# A minibinder for a Bacteroidota GRAM domain-containing protein

The target is a GRAM domain-containing protein from Bacteroidota.

Target sequence: MIFDSTYIDKKTEKELNALLGKSFGLRDRLRMGGVGSHRMVIDKASIGFTSILSKATGIVYGSMELRPTGILLHFNVKNTNYSWAVPFYRLTVYQSDYFSIHANGEFISFRKDKNFIRNKAFLNKMVERRNTLVQSASMYTSA

Starting binder: EESVQLFLEEEALTDPELRADAVAQYRYAFRKLGIDITDEEAIQIMRAMGGFSRFTRREAEELLELLQ

The predicted pose of the binder on its target:
């Protein structure tokens, strides 16, 4: 689910909550040490992002936000905020010379530069939360 | 309800020049919510809420109460 997130209407909010869970409350965010990543440089993206990213004339940064059962990947192009909602059960992480988020045949890849390295704590939180959910689902699907 | 987005660079907690710039950004964002914060309050918020953050006015008020 890729959308203009500059202003989120009630319909979109309901869809996000159903897909990812509600935003963490303030006390939970404090306990977790924040739920957002530092920004990272977007290197490549799949066809679903081409019409948005082609408008950019320079470097595009992305940031991630944790939700109870997934992530939002935020990026800005020409004063418009865009977001990509990815539930953990559809999330695939690919790590090589770059770091990629894959879901539903789409992807965004980030450079593994100093900006990315700063996100070690966030990525650990994301992986731990996803692994708990996948581990629970695997237990129910295994004979 | 109106909200502000804040973005912490981790180096801002250790580099005095980056810290001053980050403090100014936090104070500016909170002022858009109608809230004046001190430099020390900005630093407390940065330490507690690293990375991308979004606050409504009500959340910002509650945060300041919790950090006191």
């Amino acid at each position: 689910m890729i959308f203009d997130s500059t202003y989120i209407d009630k319909k979109t909010e309901k869809e996000l909550n159903a897909l990812l869970g509600k935003s963490f409350g303030l006390r939970d965010r404090l306990r977790m040490g924040g739920v957002g990543s530092h920004r990272m440089v977007i290197d490549k993206a799949s066809i679903g992002f081409t019409s948005i990213l082609s408008k950019a004339t320079g470097i595009v940064y992305g940031s991630m936000e944790l939700r109870p059962t997934g992530i939002l990947l935020h990026f800005n192009v020409k004063n418009t905020n865009y977001s990509w909602a990815v539930p953990f059960y559809r999330l695939t992480v690919y790590q090589s010379d770059y770091f990629s988020i894959h879901a539903n045949g789409e992807f965004i890849s980030f450079r593994k530069d100093k900006n990315f390295i700063r996100n070690k704590a966030f990525l650990n939180k994301m992986v731990e939360r996803r692994n708990t959910l996948v581990q629970s689902a695997s237990m129910y699907t295994s004979a | 309800e109106e909200s502000v987005q804040l973005f912490l660079e981790e180096e801002a907690l250790t580099d005095p020049e980056l810290r001053a710039d980050a403090v100014a950004q936090y104070r500016y964002a909170f002022r858009k919510l109608g809230i004046d914060i001190t430099d020390e309050e900005a630093i407390q918020i940065m330490r507690a809420m690293g990375g991308f953050s979004r606050f409504t006015r009500r959340e910002a008020e509650e945060l300041l109460e919790l950090l006191q």

All structures and binding outcomes here are computed predictions, with no experimental measurement behind them.

1. The first mutant is G50P/E65R. Binder G50, in a loop, only grazes target G33, G34 and G36, and binder E65, in helix 3, makes no lasting contact. Predicted affinity stands above that of the starting design, so this becomes the template for further swaps. Neither new side chain does much directly, but binder M49 now rests against target G34, and binder R54 forms a salt bridge with the target's own E65. Proline may stiffen the loop, though the charge reversal could also contribute.

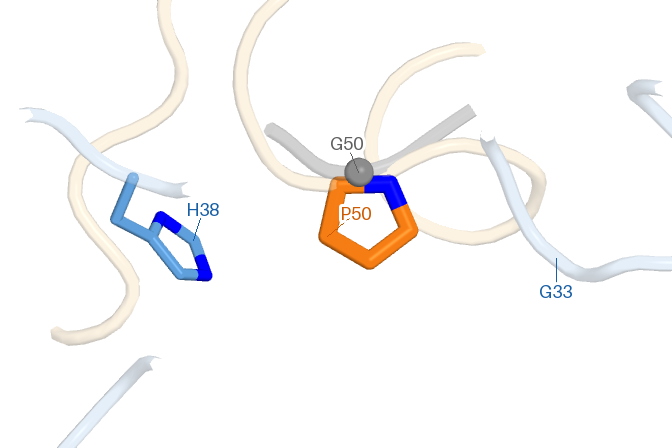
G50P near target G33 and H38, with the old side chain gray, the new one orange and target residues blue. Each close-up shows one of several predicted models, with close polar atoms joined by dashes; a bond that most other predictions lack is treated as absent in the text.

2. F55M/E59A replaces a strand 2 phenylalanine that brushes target L26 and R29, and a helix 3 glutamate that pairs with R29. The change seems to hurt predicted binding badly, and the template stays. The modelled complex is too uncertain to read contacts from. Alanine cannot make the salt bridge, a plausible cause, but the pair does not separate the two swaps.

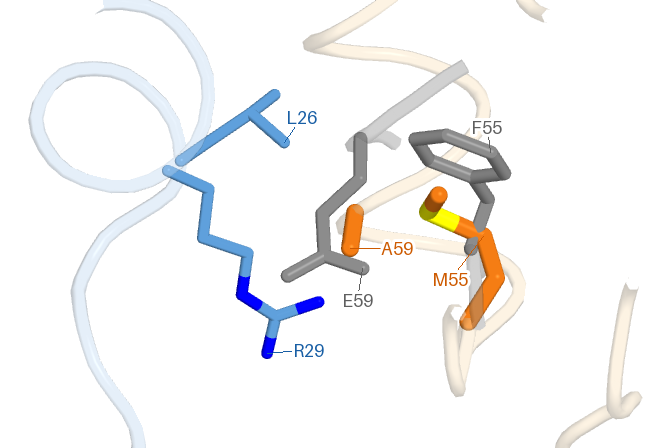
F55M/E59A with target L26 and R29.

3. E10G removes a loop glutamate that lies against target R118. In terms of predicted binding, this is a large improvement, and it joins the template. The G10 backbone hydrogen-bonds to target N115. Binder L8 gains a backbone-to-backbone hydrogen bond with target R39, while binder E9 gives up its salt bridge to R118, leans on R39 and bonds through its backbone to target H38. Glycine's flexibility probably lets the whole loop settle closer.

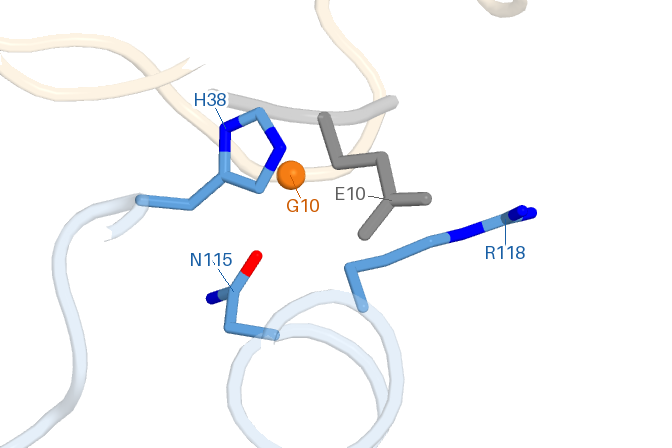
E10G with target H38, N115 and R118, the old binder superposed on the new pose.

4. In the template, binder F52 sits against target G36, S63, E65 and H74 and bonds backbone to backbone with S37. Binder R54 pairs with target E65, lies near the like-charged R67 and makes a backbone hydrogen bond to R29. With F52Y/R54L, predicted affinity falls far below the template's. Tyrosine keeps the phenylalanine's contacts, whereas leucine keeps only the backbone bond, and binder L8 and E9 loosen from target H38 and R39. The lost salt bridge is the likelier culprit, although the added hydroxyl is not cleared.

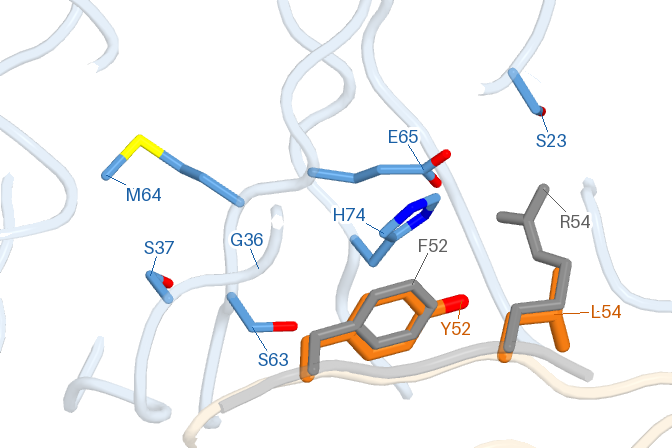
F52Y/R54L with target S23, G36, S37, S63, M64, E65 and H74.

5. E59L changes only the glutamate that pairs with target R29. The swap is predicted to hurt a great deal. Leucine hardly reaches target L26 and R29, and the distant hydrogen bonds from binder residues 8 to 10 to target R39, H38 and N115 go too. As with the alanine in mutant 2, the inference is that R29 needs an acidic partner here.

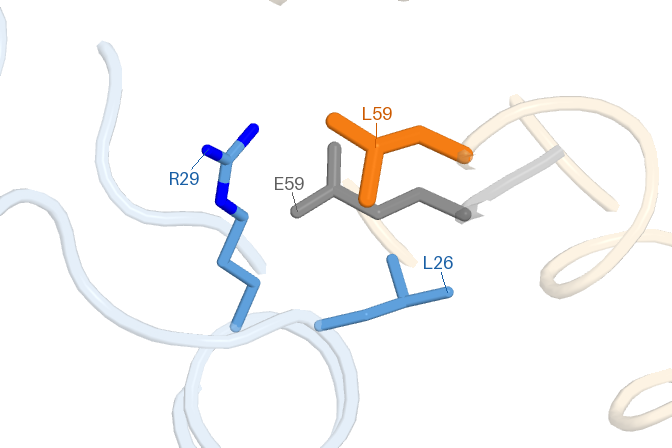
E59L with target L26 and R29.

6. P50G/L66K restores the loop glycine, where proline skims target G33, G36 and H38, and replaces a helix 3 leucine resting on target R27. For predicted binding, this is a long step backward. Lysine lies against target L30, binder E62 loses its salt bridge to R27, and binder F52 lifts off target G36. A positive charge near R27 and a floppier loop could each be responsible.

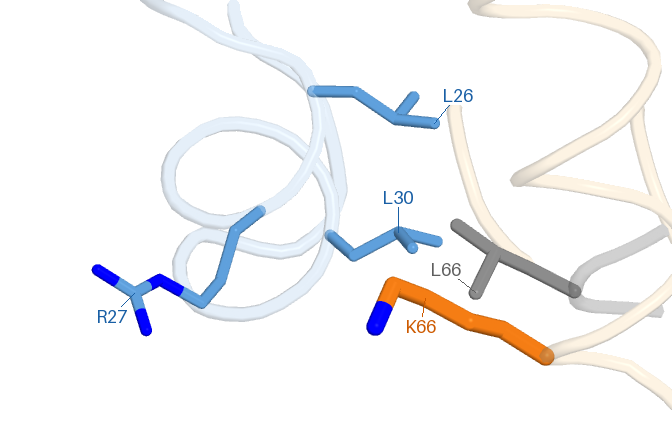
L66K with target L26, R27 and L30.

7. E9K reverses the charge of a loop residue that lies along target R39 and pairs with it, while hydrogen-bonding to target H38 and N115. Modelled affinity stands below the template's. Lysine still lies along R39, but now sets positive against positive, and the hydrogen bonds disappear, including the one from binder G10 to N115. Repulsion probably unsettles the loop.

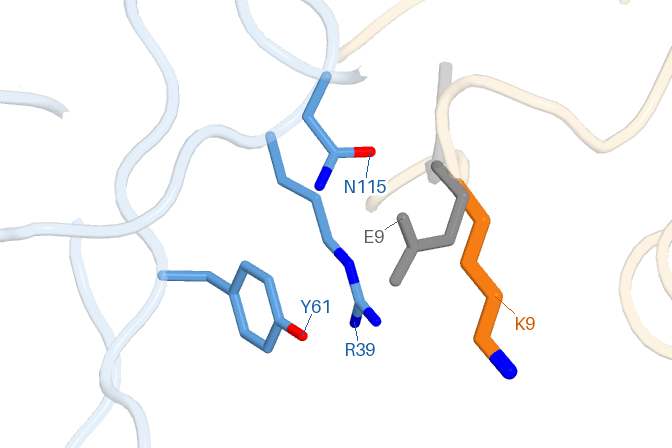
E9K with target R39, Y61 and N115.

8. L8K/F52M alters the leucine whose backbone bonds to target R39 and the phenylalanine seated among target G36, S63, E65 and H74. The change seems to hurt in the prediction. K8 loses the backbone bond and merely grazes target H38, and binder E9 loses some of its hold on H38 and R39. Methionine keeps most of the ring's contacts, except S63. Lysine may be unwelcome beside R39, but the cost cannot be assigned to either swap.

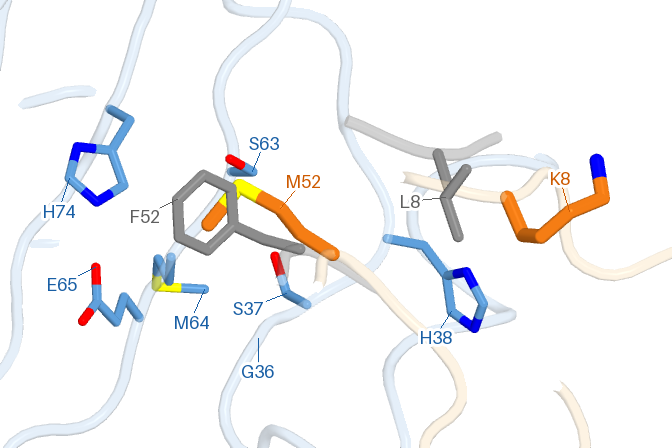
L8K/F52M with target G36, S37, H38, S63, M64, E65 and H74.

9. R54P puts proline into strand 2, in place of the arginine paired with target E65. In terms of computed binding, it is a large step backward. The backbone bond to target R29 survives, but the salt bridge goes, and binder residues 8 to 10 lose contacts with target R39 and N115. Proline suits strands poorly, yet the missing charge is what this mutant shares with R54L.

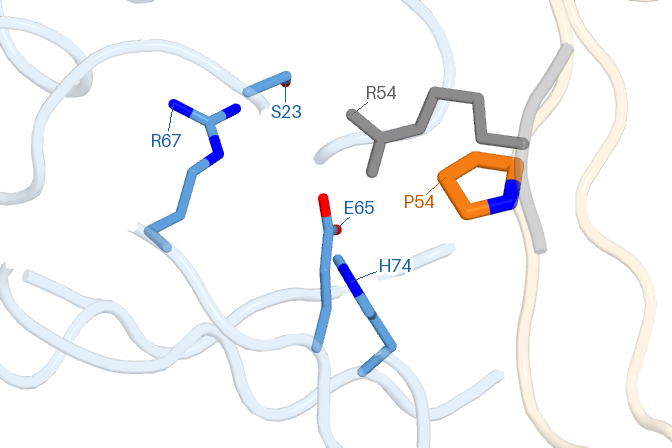
R54P with target S23, E65, R67 and H74.

10. L8Q replaces a leucine whose only steady contact is its backbone bond to target R39. Predicted affinity rises above the template's, and the swap is carried forward. Glutamine keeps that bond and also lies against target H38 and hydrogen-bonds to it, while binder M49 picks up target L26. A neutral amide appears to use the histidine's polar ring in a way leucine cannot.

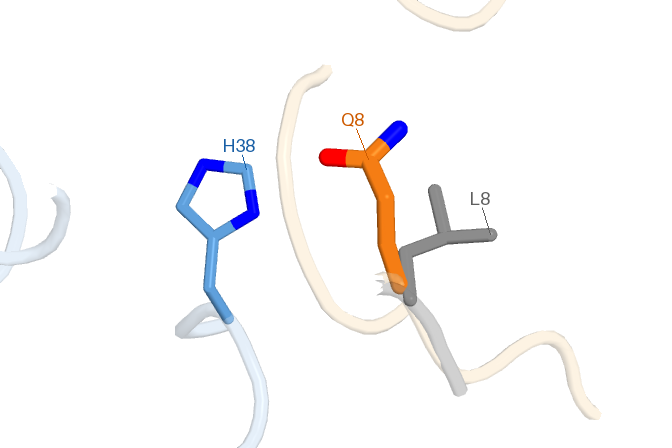
L8Q with target H38.

11. R54Y offers an aromatic ring in place of the arginine that pairs with target E65 near R67. The change is predicted to hurt severely, and the binder sits differently on the target. Tyrosine keeps the backbone bond to R29, hydrogen-bonds to target S63 and rests against E65 and H74. These new contacts evidently do not make up for the salt bridge, which every replacement tried here gives up.

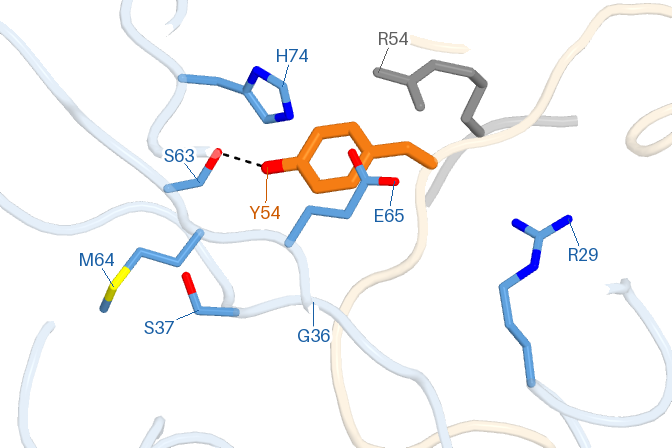
R54Y with target R29, G36, S37, S63, M64, E65 and H74.

12. L63I reshapes a helix 3 leucine nestled against target L26 and L30. For predicted binding, it is neither a gain nor a loss, so the template keeps leucine. Isoleucine touches the same residues, suggesting that this hydrophobic patch tolerates a change in branching.

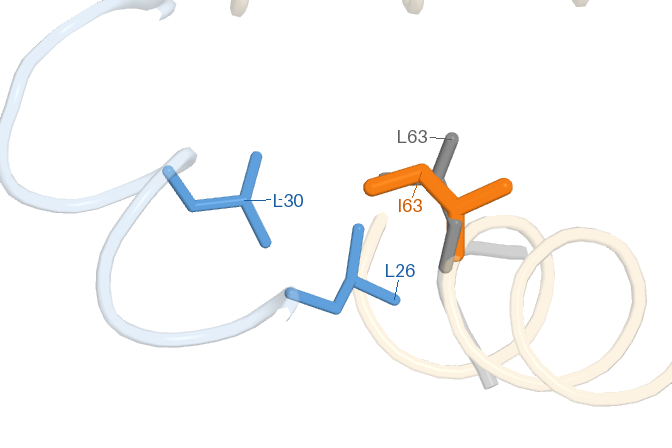
L63I with target L26 and L30.

13. F7T shrinks a loop residue that leans on target S63. Expected affinity stands about level with the template's, and the swap is not kept. Threonine hydrogen-bonds to S63 and lies against target R39. Binder F52 regains contact with S63, while binder Q8 no longer rests on target H38. The gains and losses seem to cancel, so a ring looks optional here.

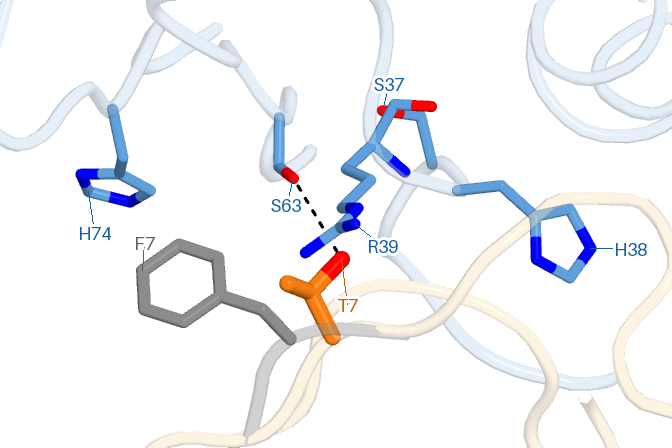
F7T with target S37, H38, R39, S63 and H74.

14. E11R/L63R puts arginines in place of the loop glutamate paired with target R118 and the leucine against target L26 and L30. The change seems to do serious harm to predicted binding, and the binder shifts to another placement. R11 only brushes target A137, and R63 finds no stable partner. One swap reverses a salt bridge and the other brings charge to a greasy patch, so either could be enough.

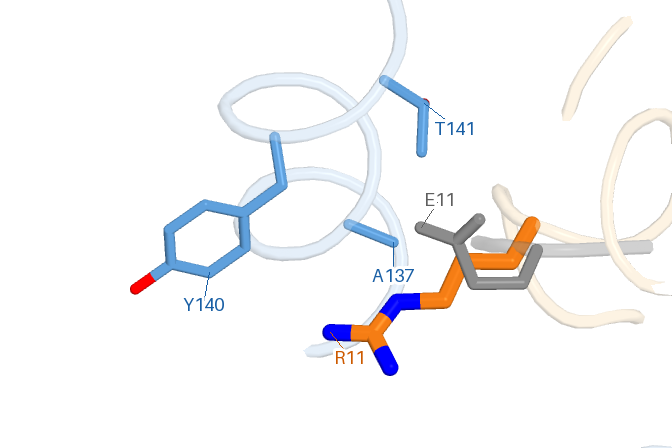
E11R with target A137, Y140 and T141, the old binder superposed on the new pose.

15. F52L trims the ring that sits against target G36, E65 and H74. In terms of modelled binding, this is a major step backward. Leucine keeps G36, H74 and the backbone bond to target S37 but no longer reaches E65. Binder F7 loses target S63, and binder Q8 its side-chain hold on target H38. Phenylalanine probably fills this site in a way that also steadies the neighbouring loop.

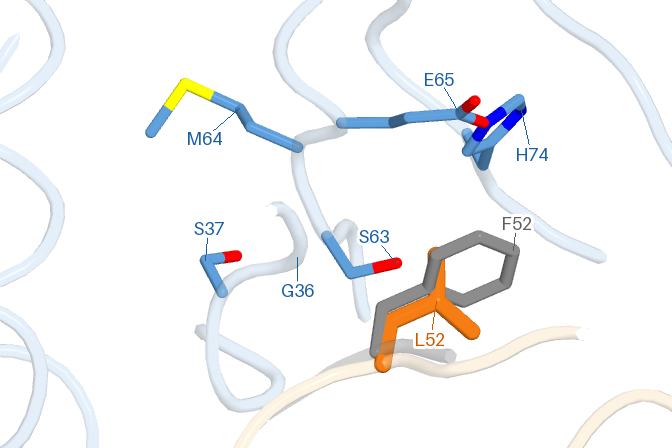
F52L with target G36, S37, S63, M64, E65 and H74.

16. E9I/F55V replaces the glutamate engaged with target H38 and R39 and the phenylalanine now resting on target L26. Predicted affinity stands far below the template's. Isoleucine lies along R39 with neither the salt bridge nor the bond to H38, and valine only skims target R29. Binder E59 gains contact with L26, but binder F7, M49 and F52 each lose one of their partners. Losing the acid fits the E9K result, though the small valine may add to the damage.

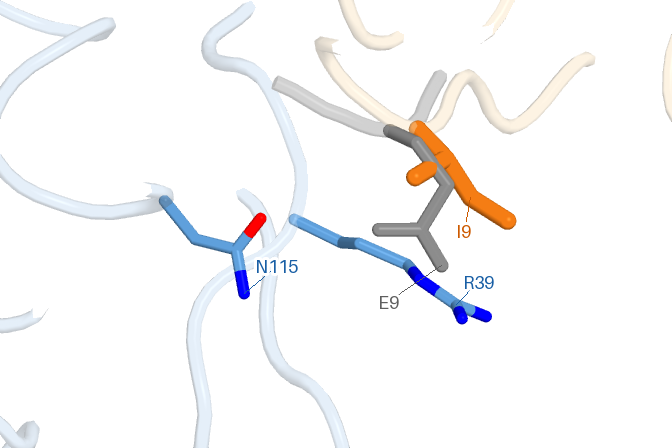
E9I with target R39 and N115.

17. F55L changes only the phenylalanine against target L26. The swap seems to do essentially nothing to predicted binding, and the template is unchanged. Leucine makes glancing contact with target L26 and R29, and binder F52 picks up target S63. The ring appears dispensable, which points more toward the acidic positions in mutants 2 and 16 without clearing methionine or valine.

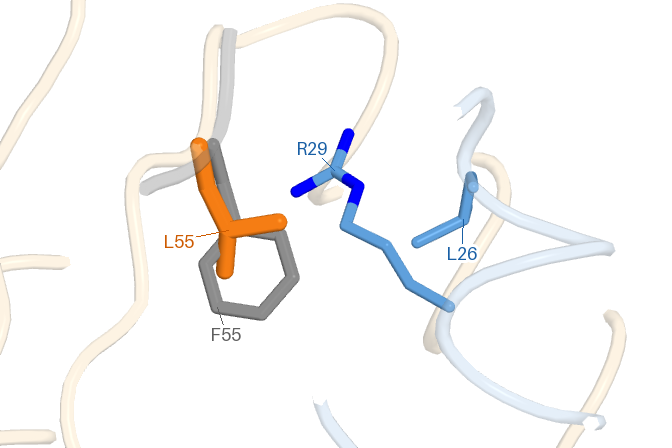
F55L with target L26 and R29.

18. Q8L/E9Q restores leucine at position 8 and neutralizes position 9, both of which engage target H38 and R39. For predicted binding, it is a large step backward. Both new residues make only fleeting contact there, binder E11 loses its salt bridge to target R118, and binder M49 leaves target L26. The drop exceeds what L8Q gained, suggesting that an amide cannot stand in for the charge of E9.

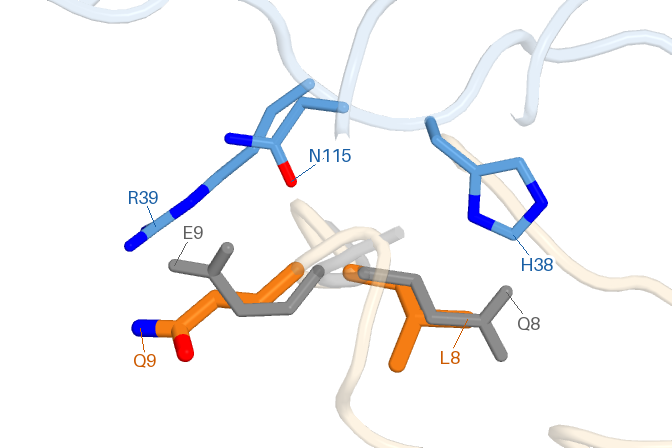
Q8L/E9Q with target H38, R39 and N115.

The best design is mutant 10, which carries L8Q, E10G, G50P and E65R. It is predicted to bind far better than the starting design, and its interface is modelled with confidence.

Final binder: EESVQLFQEGEALTDPELRADAVAQYRYAFRKLGIDITDEEAIQIMRAMPGFSRFTRREAEELLRLLQ

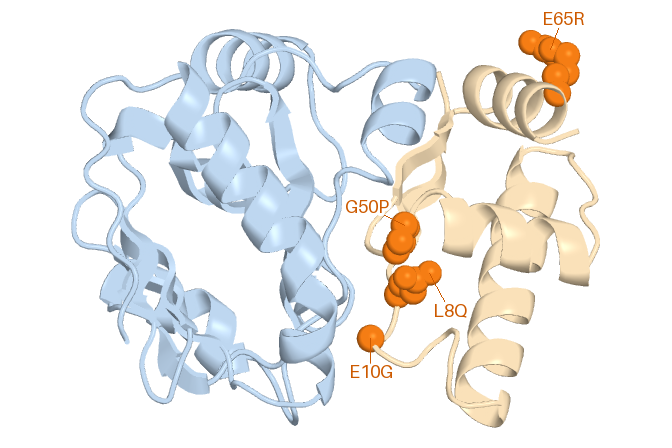
The final complex, with the target pale blue, the binder pale orange and side chains that differ from the start as orange spheres.

The predictions favor a binder that meets this target's arginines with acids: E9 for target R39, E59 for target R29 and, with less direct evidence, E11 for target R118 and E62 for target R27. Binder position 54 needs the opposite charge, an arginine paired with target E65. In the loop along target H38, R39 and N115, they favor glutamine at 8 and glycine at 10, which appears to let the backbone make its hydrogen bonds.

They also favor phenylalanine at 52, against target G36, E65 and H74, and hydrophobic side chains at 49, 63 and 66 around target L26 and L30. P50 and R65 are supported only as a pair. There is some latitude for threonine at 7, leucine at 55 and isoleucine at 63. The things to avoid are removing the charges at 9, 54 and 59, shrinking F52, and probably adding positive charge to the loop at 8 to 11 or to the helix face that meets the target's leucines.